The target is a SigE family RNA polymerase sigma factor from Propionibacteriaceae, possibly a single domain of it, with the sequence: MPTNVELQESFKDFVSANLPHLVKVARSLTGNVDAADELVQTAMEKACRAWPKVIQAADPLSYVRRILVNSAYDSWRRKRRLQQIFKPAEEDSDPPAAHPWGDPQRSLDRSSTIEELFRPLSPRERAVITLRFLADLTEAATAYELGIAVGTVKSTTARALRKMRVVDVETIGV

The starting design is a 75-residue minibinder with the sequence: MSLESFREYTETDGPYRAALYFSPADVRLARAAVGLFRELEERYREAGRDDLTEAELDSEILAEVDEALAELRRQ

Backbone model:
């Protein structure tokens, strides 16, 4: 049985190896930087608490990615409940973090283009597109991680791609 | 690594937040998937493929998109 020191070292090694990928998945799922940060914090807290179980899994990255996706669903469900009680724009407005180099130093057109593609998508559609194309999972692996049927992955993918239509290719190319 | 160490690691100023942006390859793949799906959908419509259900059409188009993306990833 691994010691507490060994568990903490393996968690550190996992974070070092996989955090950039998990951050990208979180960014895709949430559509904004602050929500992605919150999602990563929540998911990694859960992964850390379950870490003895996670390291025994056949694919620890897949396990943690499922935690990330499930945490995103929980957040969307909670936000939907609050929206029924409170105006979301007043409560859930996402004022951008005022980082001097983060958003303005990155290509706004490139980031804006991906966000525009994902904007019309439902939470399930975002999850399917993210896992299928940005994480390069098969339809079967995607179905497994989301806990849905493969046929649902297919229909959701098609519906999402129809919604993600970009009307101006030259805008993306800039 | 402890939870507190992880929180501090991710609260460092700009480097963590800068990692939240998509790579050019991610953008290229997303655009390719959308463009291919739309183009193939149009081709099937122009060909008069009324013999296919929507599910069959989607499945055929997605298989072609997957094939094309696999080739793109190999480059």
């Amino acid at each position: 049985m691994p010691t507490n020191v060994e568990l903490q070292e393996s968690f550190k090694d996992f974070v070092s190896a996989n955090l950039p990928h998990l951050v990208k998945v979180a960014r895709s799922l949430t559509g904004n930087v602050d929500a992605a940060d919150e999602l990563v914090q929540t998911a990694m807290e859960k992964a850390c608490r379950a870490w003895p179980k996670v390291i025994q899994a056949a694919d620890p990255l897949s396990y943690v990615r499922r935690i990330l996706v499930n945490s995103a669903y929980d957040s969307w469900r909670r936000k939907r409940r609050l929206q029924q009680i409170f105006k979301p724009a007043e409560e859930d407005s996402d004022p951008p973090a005022a980082h001097p180099w983060g958003d303005p130093q990155r290509s706004l057109d490139r980031s804006s283009t991906i966000e525009e593609l994902f904007r019309p998508l439902s939470p399930r559609e975002r999850a399917v597109i993210t896992l299928r194309f940005l994480a390069d999972l098969t339809e079967a692996a995607t179905a497994y991680e989301l806990g849905i049927a493969v046929g649902t992955v297919k229909s959701t993918t098609a519906r999402a791609l129809r919604k993600m239509r970009v009307v101006d290719v030259e805008t993306i190319g800039v | 690594m402890s939870l507190e160490s992880f929180r501090e690691y991710t609260e460092t100023d700009g480097p963590y937040r800068a990692a939240l942006y998509f790579s050019p390859a991610d953008v290229r793949l997303a655009r390719a998937a959308v463009g291919l799906f739309r183009e193939l959908e149009e081709r099937y419509r122009e060909a008069g493929r009324d013999d296919l259900t929507e599910a069959e059409l989607d499945s055929e188009i997605l298989a072609e998109v997957d094939e094309a993306l696999a080739e793109l990833r190999r480059q």

The site is mostly helical and has two parts. Binder helices 1 and 2 lie against the target's N-terminal region, around Val15, Leu19, Val23 and Asp37. Binder helices 3 and 4 meet a C-terminal surface where target Ile114, Phe133 and Met164 are accompanied by the basic Arg132, Lys154 and Arg162.

All structures and effects described here come from computational prediction, and none has been measured. Each mutant is compared with the parent sequence, meaning the best design up to that point. Changes always refer to the binder.

## Mutant 1: positions 7 and 20

With p.Arg7Gln/p.Leu20Ile, predicted binding is reduced. Leu20 in helix 2 rests against target Val23 and Val33, whereas the β-branched isoleucine reaches only Val23. Position 7 in helix 1 merely grazes the target with either residue. Poorer hydrophobic coverage may be responsible, but the binder's N-terminus also loses contacts, and neither change is tested alone.

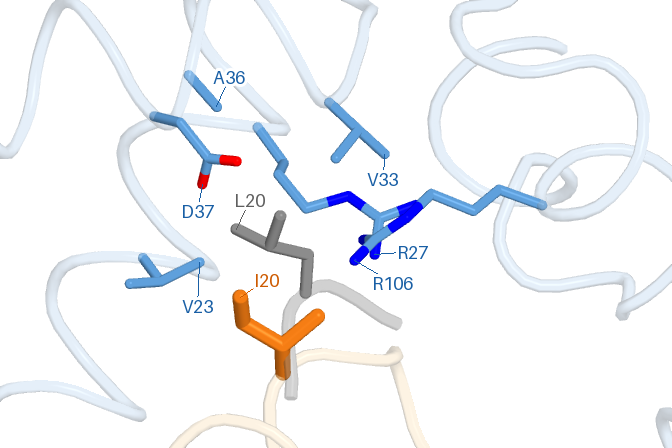
Position 20 in p.Leu20Ile near target Val23, Val33 and Ala36, with the old side chain gray, the new one orange and target residues blue. The close-ups each come from a single predicted structure, whose polar contacts are dashed; the description keeps to bonds found in a majority of the models.

## Mutant 2: position 31

The change p.Arg31Gly is predicted to be harmless. Arg31 in helix 3 only brushes target Val169 and Ile172, and glycine stays marginally in touch with Ile172. The long side chain apparently contributes little in this setting.

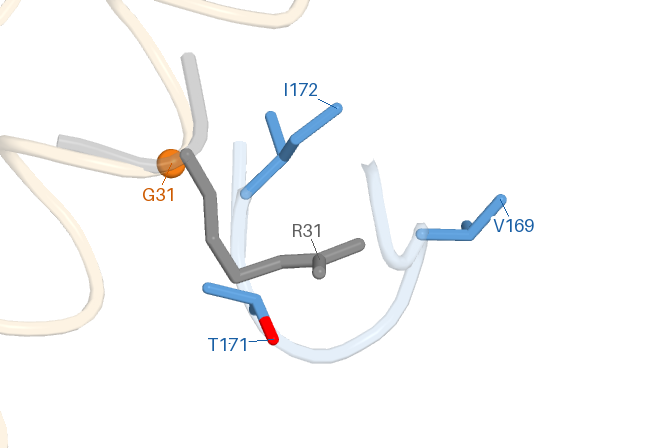
The p.Arg31Gly site with target Val169, Thr171 and Ile172.

## Mutant 3: position 41

Under p.Glu41Arg, the modelled interaction gets weaker. Glu41 in helix 3 forms a salt bridge with target Arg162, and the replacement puts a positive charge beside that same arginine. Binder Glu54 also loses its bridge to Arg162, and Ser59 its hydrogen bond to target Lys154. Repulsion in place of attraction is the likely cause.

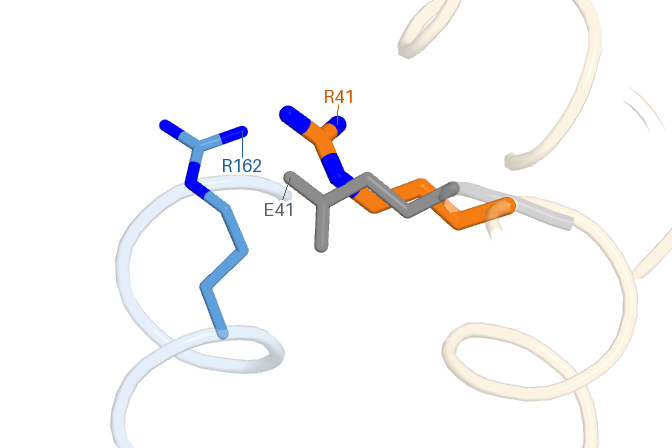
The change p.Glu41Arg beside target Arg162.

## Mutant 4: positions 30, 41 and 54

The combination p.Ala30Ser/p.Glu41Met/p.Glu54Arg brings a large predicted loss, and the binder can no longer be placed reliably. In the parent sequence, Ala30 touches target Ile114, while Glu41 and Glu54 (helix 4) pair with target Arg162. Stripping away these acids and putting a hydroxyl by a hydrophobic surface could each be costly, but their shares are unknown.

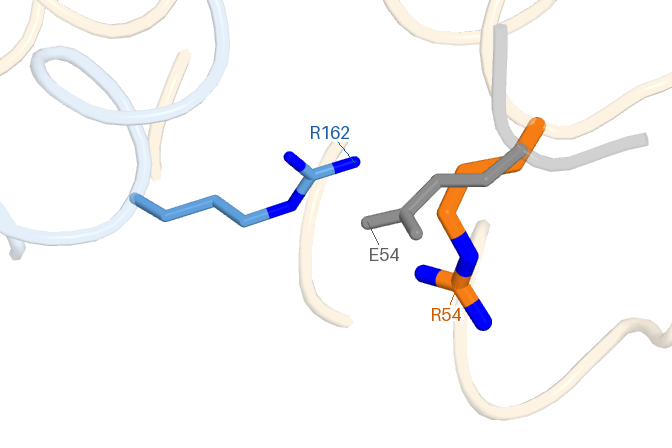
The change p.Glu54Arg near target Arg162, with the mutant superimposed on the parent's pose.

## Mutant 5: positions 6, 31 and 37

For p.Phe6Leu/p.Arg31Lys/p.Phe37Arg, predicted binding is sharply reduced, and the model settles on no trustworthy arrangement. Phe6 in helix 1 normally covers target Val15, Leu19, Gln41 and Met44, and Phe37 in helix 3 lies on target Ala158, Leu161 and Arg162. Leucine offers less surface, and arginine would bring like charge toward Arg162. Either seems a likelier cause than the conservative exchange at the peripheral position 31.

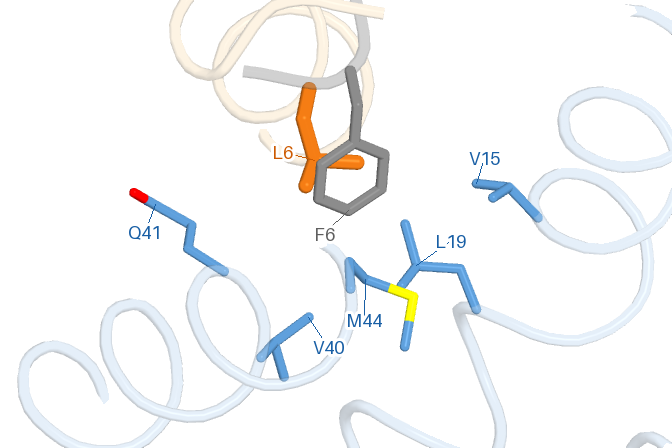
The change p.Phe6Leu among target Val15, Leu19, Gln41 and Met44.

## Mutant 6: positions 14, 16 and 24

The set p.Gly14Met/p.Tyr16Arg/p.Pro24Asp is computed to be unfavorable. Tyr16 in helix 2 lies against target Leu19 and Val23 and hydrogen-bonds to target Asp37, but arginine holds none of these contacts. Met14, in a loop, newly reaches target Val15 and Leu19, while position 24 stays out of contact. The added packing may be too little to offset the missing tyrosine.

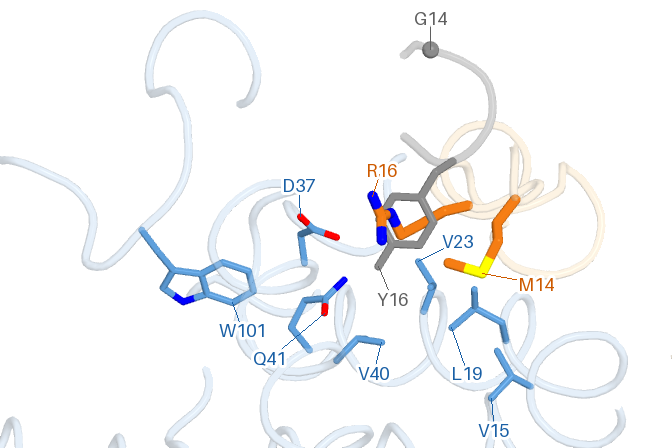
The changes p.Tyr16Arg and p.Gly14Met with target Val15, Leu19, Val23 and Asp37.

## Mutant 7: position 16

On its own, p.Tyr16Lys is predicted to be harmful. Like arginine, lysine makes no lasting contact, despite the nearby negative charge of target Asp37, and binder Met1 and Phe6 slip from target Val15. This suggests that a flexible cation cannot replace a ring that both covers hydrophobic residues and presents a hydroxyl.

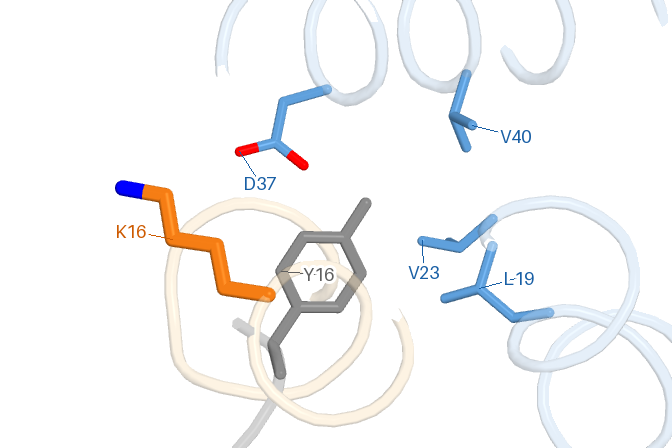
The change p.Tyr16Lys near target Leu19, Val23, Asp37 and Val40.

## Mutant 8: position 30

With p.Ala30Ile, the modelled interaction gets stronger. Alanine in helix 3 reaches only target Ile114, whereas isoleucine also meets target Leu134 and Met164, and binder Asp26 gains contact with Leu134. The larger side chain probably fills hydrophobic space that a methyl group leaves empty. This mutant becomes the parent sequence.

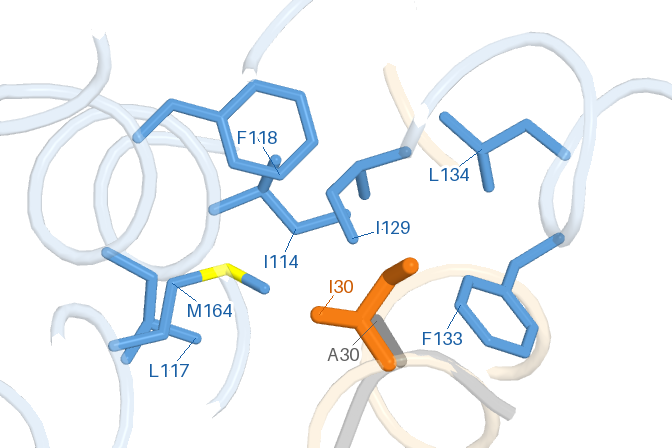
The change p.Ala30Ile among target Ile114, Leu117, Phe133, Leu134 and Met164.

## Mutant 9: position 27

Predicted binding is unchanged by p.Val27Ala. Valine in helix 3 contacts target Ile114, while alanine only skims Ser112, Ile114 and Leu117. Binder Ile30 also covers Ile114, which may make the valine dispensable. The change is not kept.

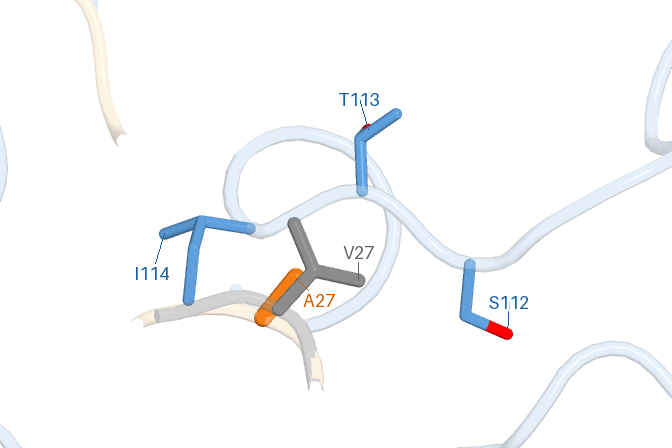
The p.Val27Ala site with target Ser112, Thr113 and Ile114.

## Mutant 10: position 38

The change p.Arg38Met is computed to be neutral. Both side chains lie against target Arg165 from helix 3, so this contact does not seem to depend on the binder residue's charge.

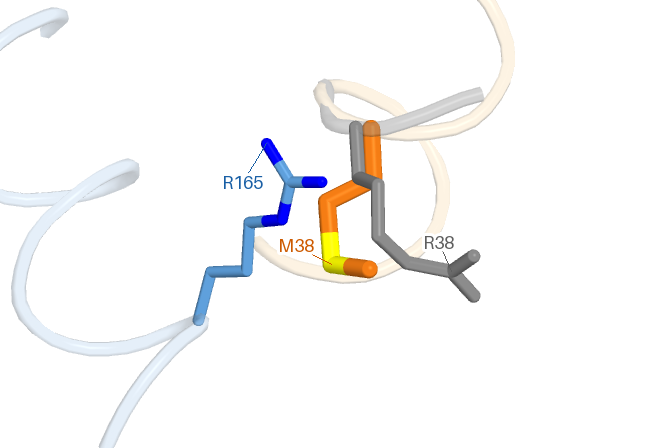
The change p.Arg38Met beside target Arg165.

## Mutant 11: positions 16, 29 and 62

The mutant p.Tyr16Phe/p.Leu29Trp/p.Leu62Phe is predicted to be very harmful, and its placement on the target becomes uncertain. Phe16 lacks the hydroxyl that bonds to target Asp37. Bulkier rings replace Leu29 in helix 3, which grazes target Phe133, and Leu62 in helix 4, which sits against target Lys154 and Thr157. Crowding and the missing hydrogen bond are both plausible, and cannot be separated.

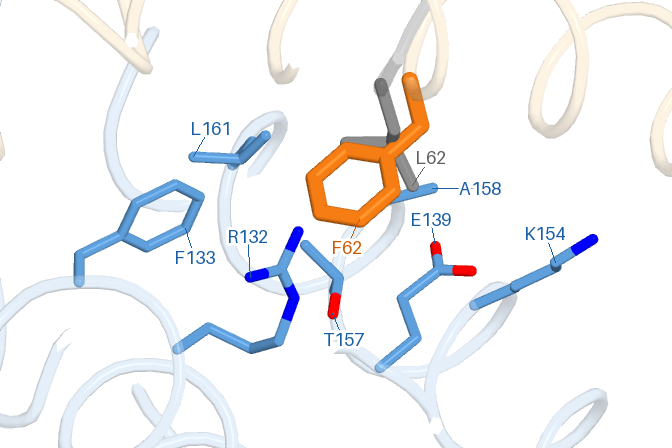
The change p.Leu62Phe near target Phe133, Lys154, Thr157 and Leu161.

## Mutant 12: positions 3, 22 and 38

Together, p.Leu3Thr/p.Phe22Leu/p.Arg38Lys leave predicted binding unchanged. Thr3 preserves the contact with target Glu45. In the loop after helix 2, Leu22 keeps the phenylalanine's contacts with target Arg27, Ser28 and Ile114 and also touches Lys24. Lys38 trades target Arg165 for Arg162 and a hydrogen bond to the Met164 backbone. Binder Met1 loses its backbone bond to target Gln8, so gains and losses may cancel.

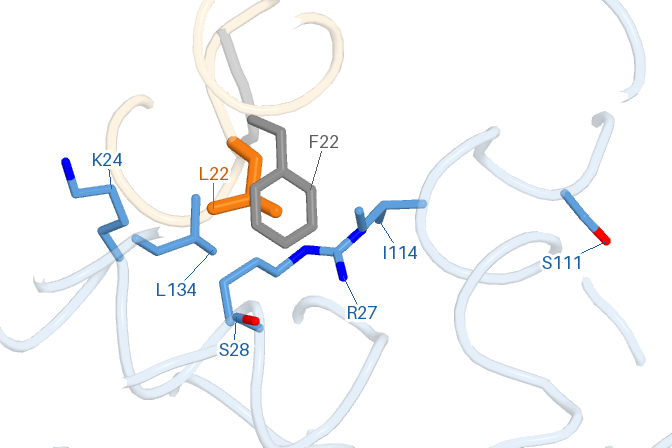
The change p.Phe22Leu with target Lys24, Arg27, Ser28 and Ile114.

## Mutant 13: positions 37 and 73

The pair p.Phe37Gln/p.Arg73Asn is predicted to be harmless. Gln37 still touches target Leu161 and hydrogen-bonds to target Arg165 and the Ala158 backbone, perhaps compensating for the ring. In helix 4, Asn73 gives up the arginine's salt bridge to target Asp136 and hydrogen bond to the Phe133 backbone. Those links appear expendable, at least in this combination.

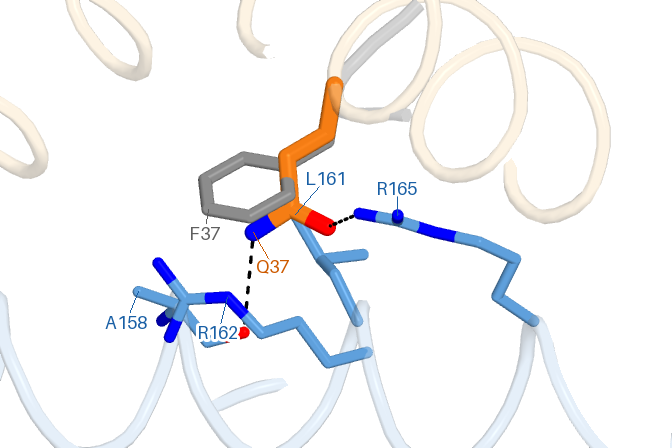
The change p.Phe37Gln among target Ala158, Leu161, Arg162 and Arg165.

## Mutant 14: position 59

After p.Ser59Gln, the modelled interaction stays about as strong. Serine in helix 4 hydrogen-bonds to target Lys154, while glutamine simply leans against it. The two kinds of contact seem to be of similar value.

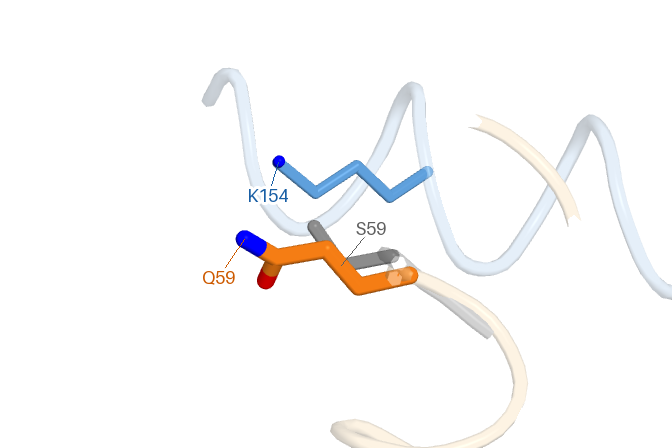
The change p.Ser59Gln beside target Lys154.

## Mutant 15: positions 20 and 21

The pair p.Leu20Phe/p.Tyr21Glu gives a predicted gain. Phe20 retains the leucine's contacts with target Val23, Val33 and Ala36 and its backbone hydrogen bond to target Arg27, and extends to Asp37. In the adjoining loop, Glu21 abandons the tyrosine's contact with Val33. Broader coverage at position 20 would fit both this result and mutant 1, although neither isolates it. Both changes enter the parent sequence.

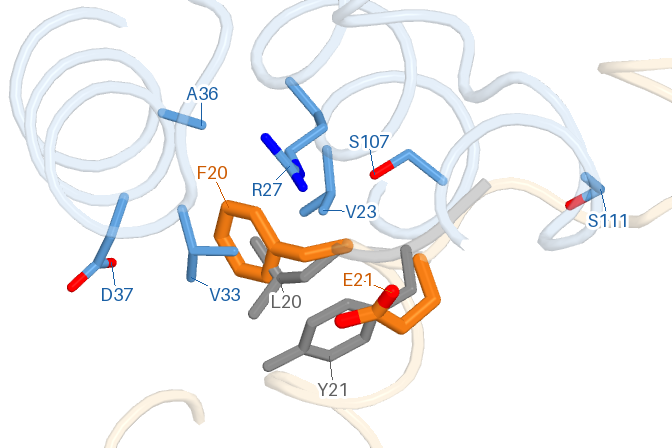
The changes p.Leu20Phe and p.Tyr21Glu with target Val23, Arg27, Val33, Ala36 and Asp37.

## Mutant 16: positions 2, 29 and 38

With p.Ser2Thr/p.Leu29Ile/p.Arg38Ala, predicted binding is improved. Thr2 touches target Gln8, where serine had no steady partner, and Ile29 settles against target Phe133, which leucine only grazed. Ala38 keeps the contact with target Arg165, and binder Arg31 gains a hydrogen bond to the target's Gly173 backbone. The added contacts may explain the gain, but no single change can be credited. All three are carried forward.

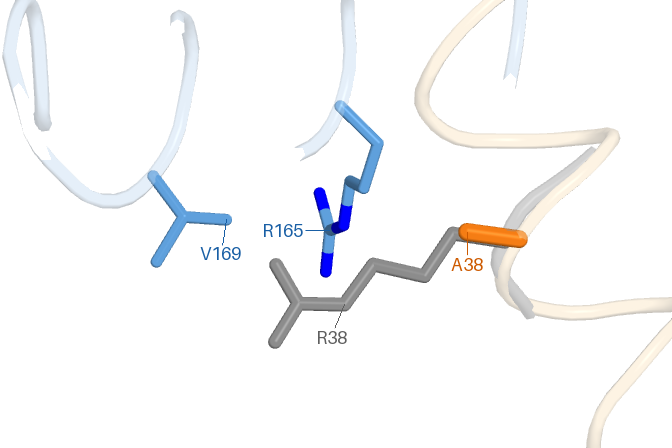
The p.Arg38Ala site with target Arg165 and Val169.

## Mutant 17: positions 3 and 8

The helix 1 changes p.Leu3Ile/p.Glu8Arg are computed to be neutral. Isoleucine meets target Glu45 and Cys48 just as leucine does. Position 8 has no steady target contact with either charge, which probably explains why the reversal is tolerated. Neither change is kept.

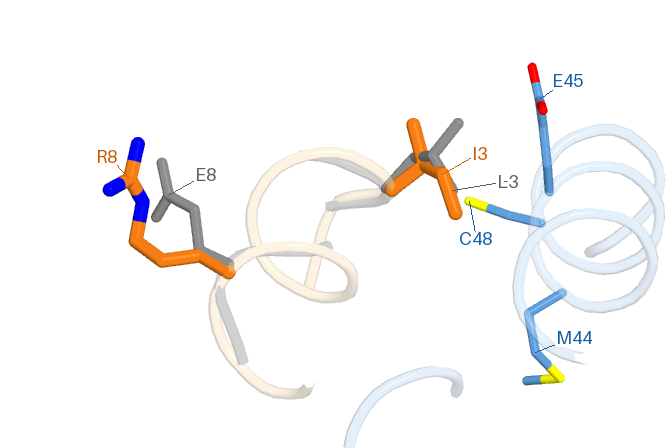
The changes p.Leu3Ile and p.Glu8Arg, shown with target Met44, Glu45 and Cys48.

## The resulting design

The best design is mutant 16, which carries p.Ser2Thr/p.Leu20Phe/p.Tyr21Glu/p.Leu29Ile/p.Ala30Ile/p.Arg38Ala. Its interface is modelled with confidence, and its predicted binding is much stronger than that of the starting design. Its sequence is: MTLESFREYTETDGPYRAAFEFSPADVRIIRAAVGLFAELEERYREAGRDDLTEAELDSEILAEVDEALAELRRQ

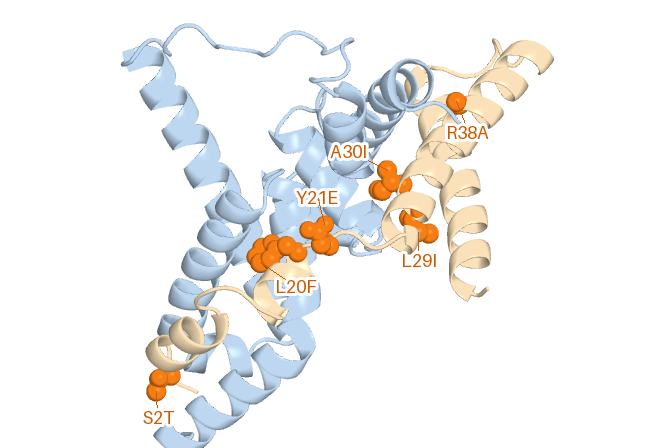
The whole final complex, with the target pale blue, the binder pale orange and side chains that differ from the start as orange spheres.

The predictions favor a binder that fills this target's hydrophobic surfaces and complements its charges. The clearest evidence, from single changes, supports isoleucine at position 30 against target Ile114 and Leu134, tyrosine at 16 across target Leu19, Val23 and Asp37, and an acid at 41 facing target Arg162, which binder Glu54 and Asp58 also engage. Combined changes give less direct support to Phe20 over target Val23, Val33 and Ala36, to Ile29 on target Phe133, and to keeping Phe6 over target Val15, Leu19 and Met44.

Positions 3, 8, 22, 27, 31, 38, 59 and 73 appear more permissive, and position 37 accepts a neutral hydrogen-bonding residue as well as a ring. The predictions argue against basic residues at position 16 and against replacing the acids around target Arg162 with positive charge. Large rings at 29 and 62 also deserve caution, although they are tested only together and alongside removal of the Tyr16 hydroxyl.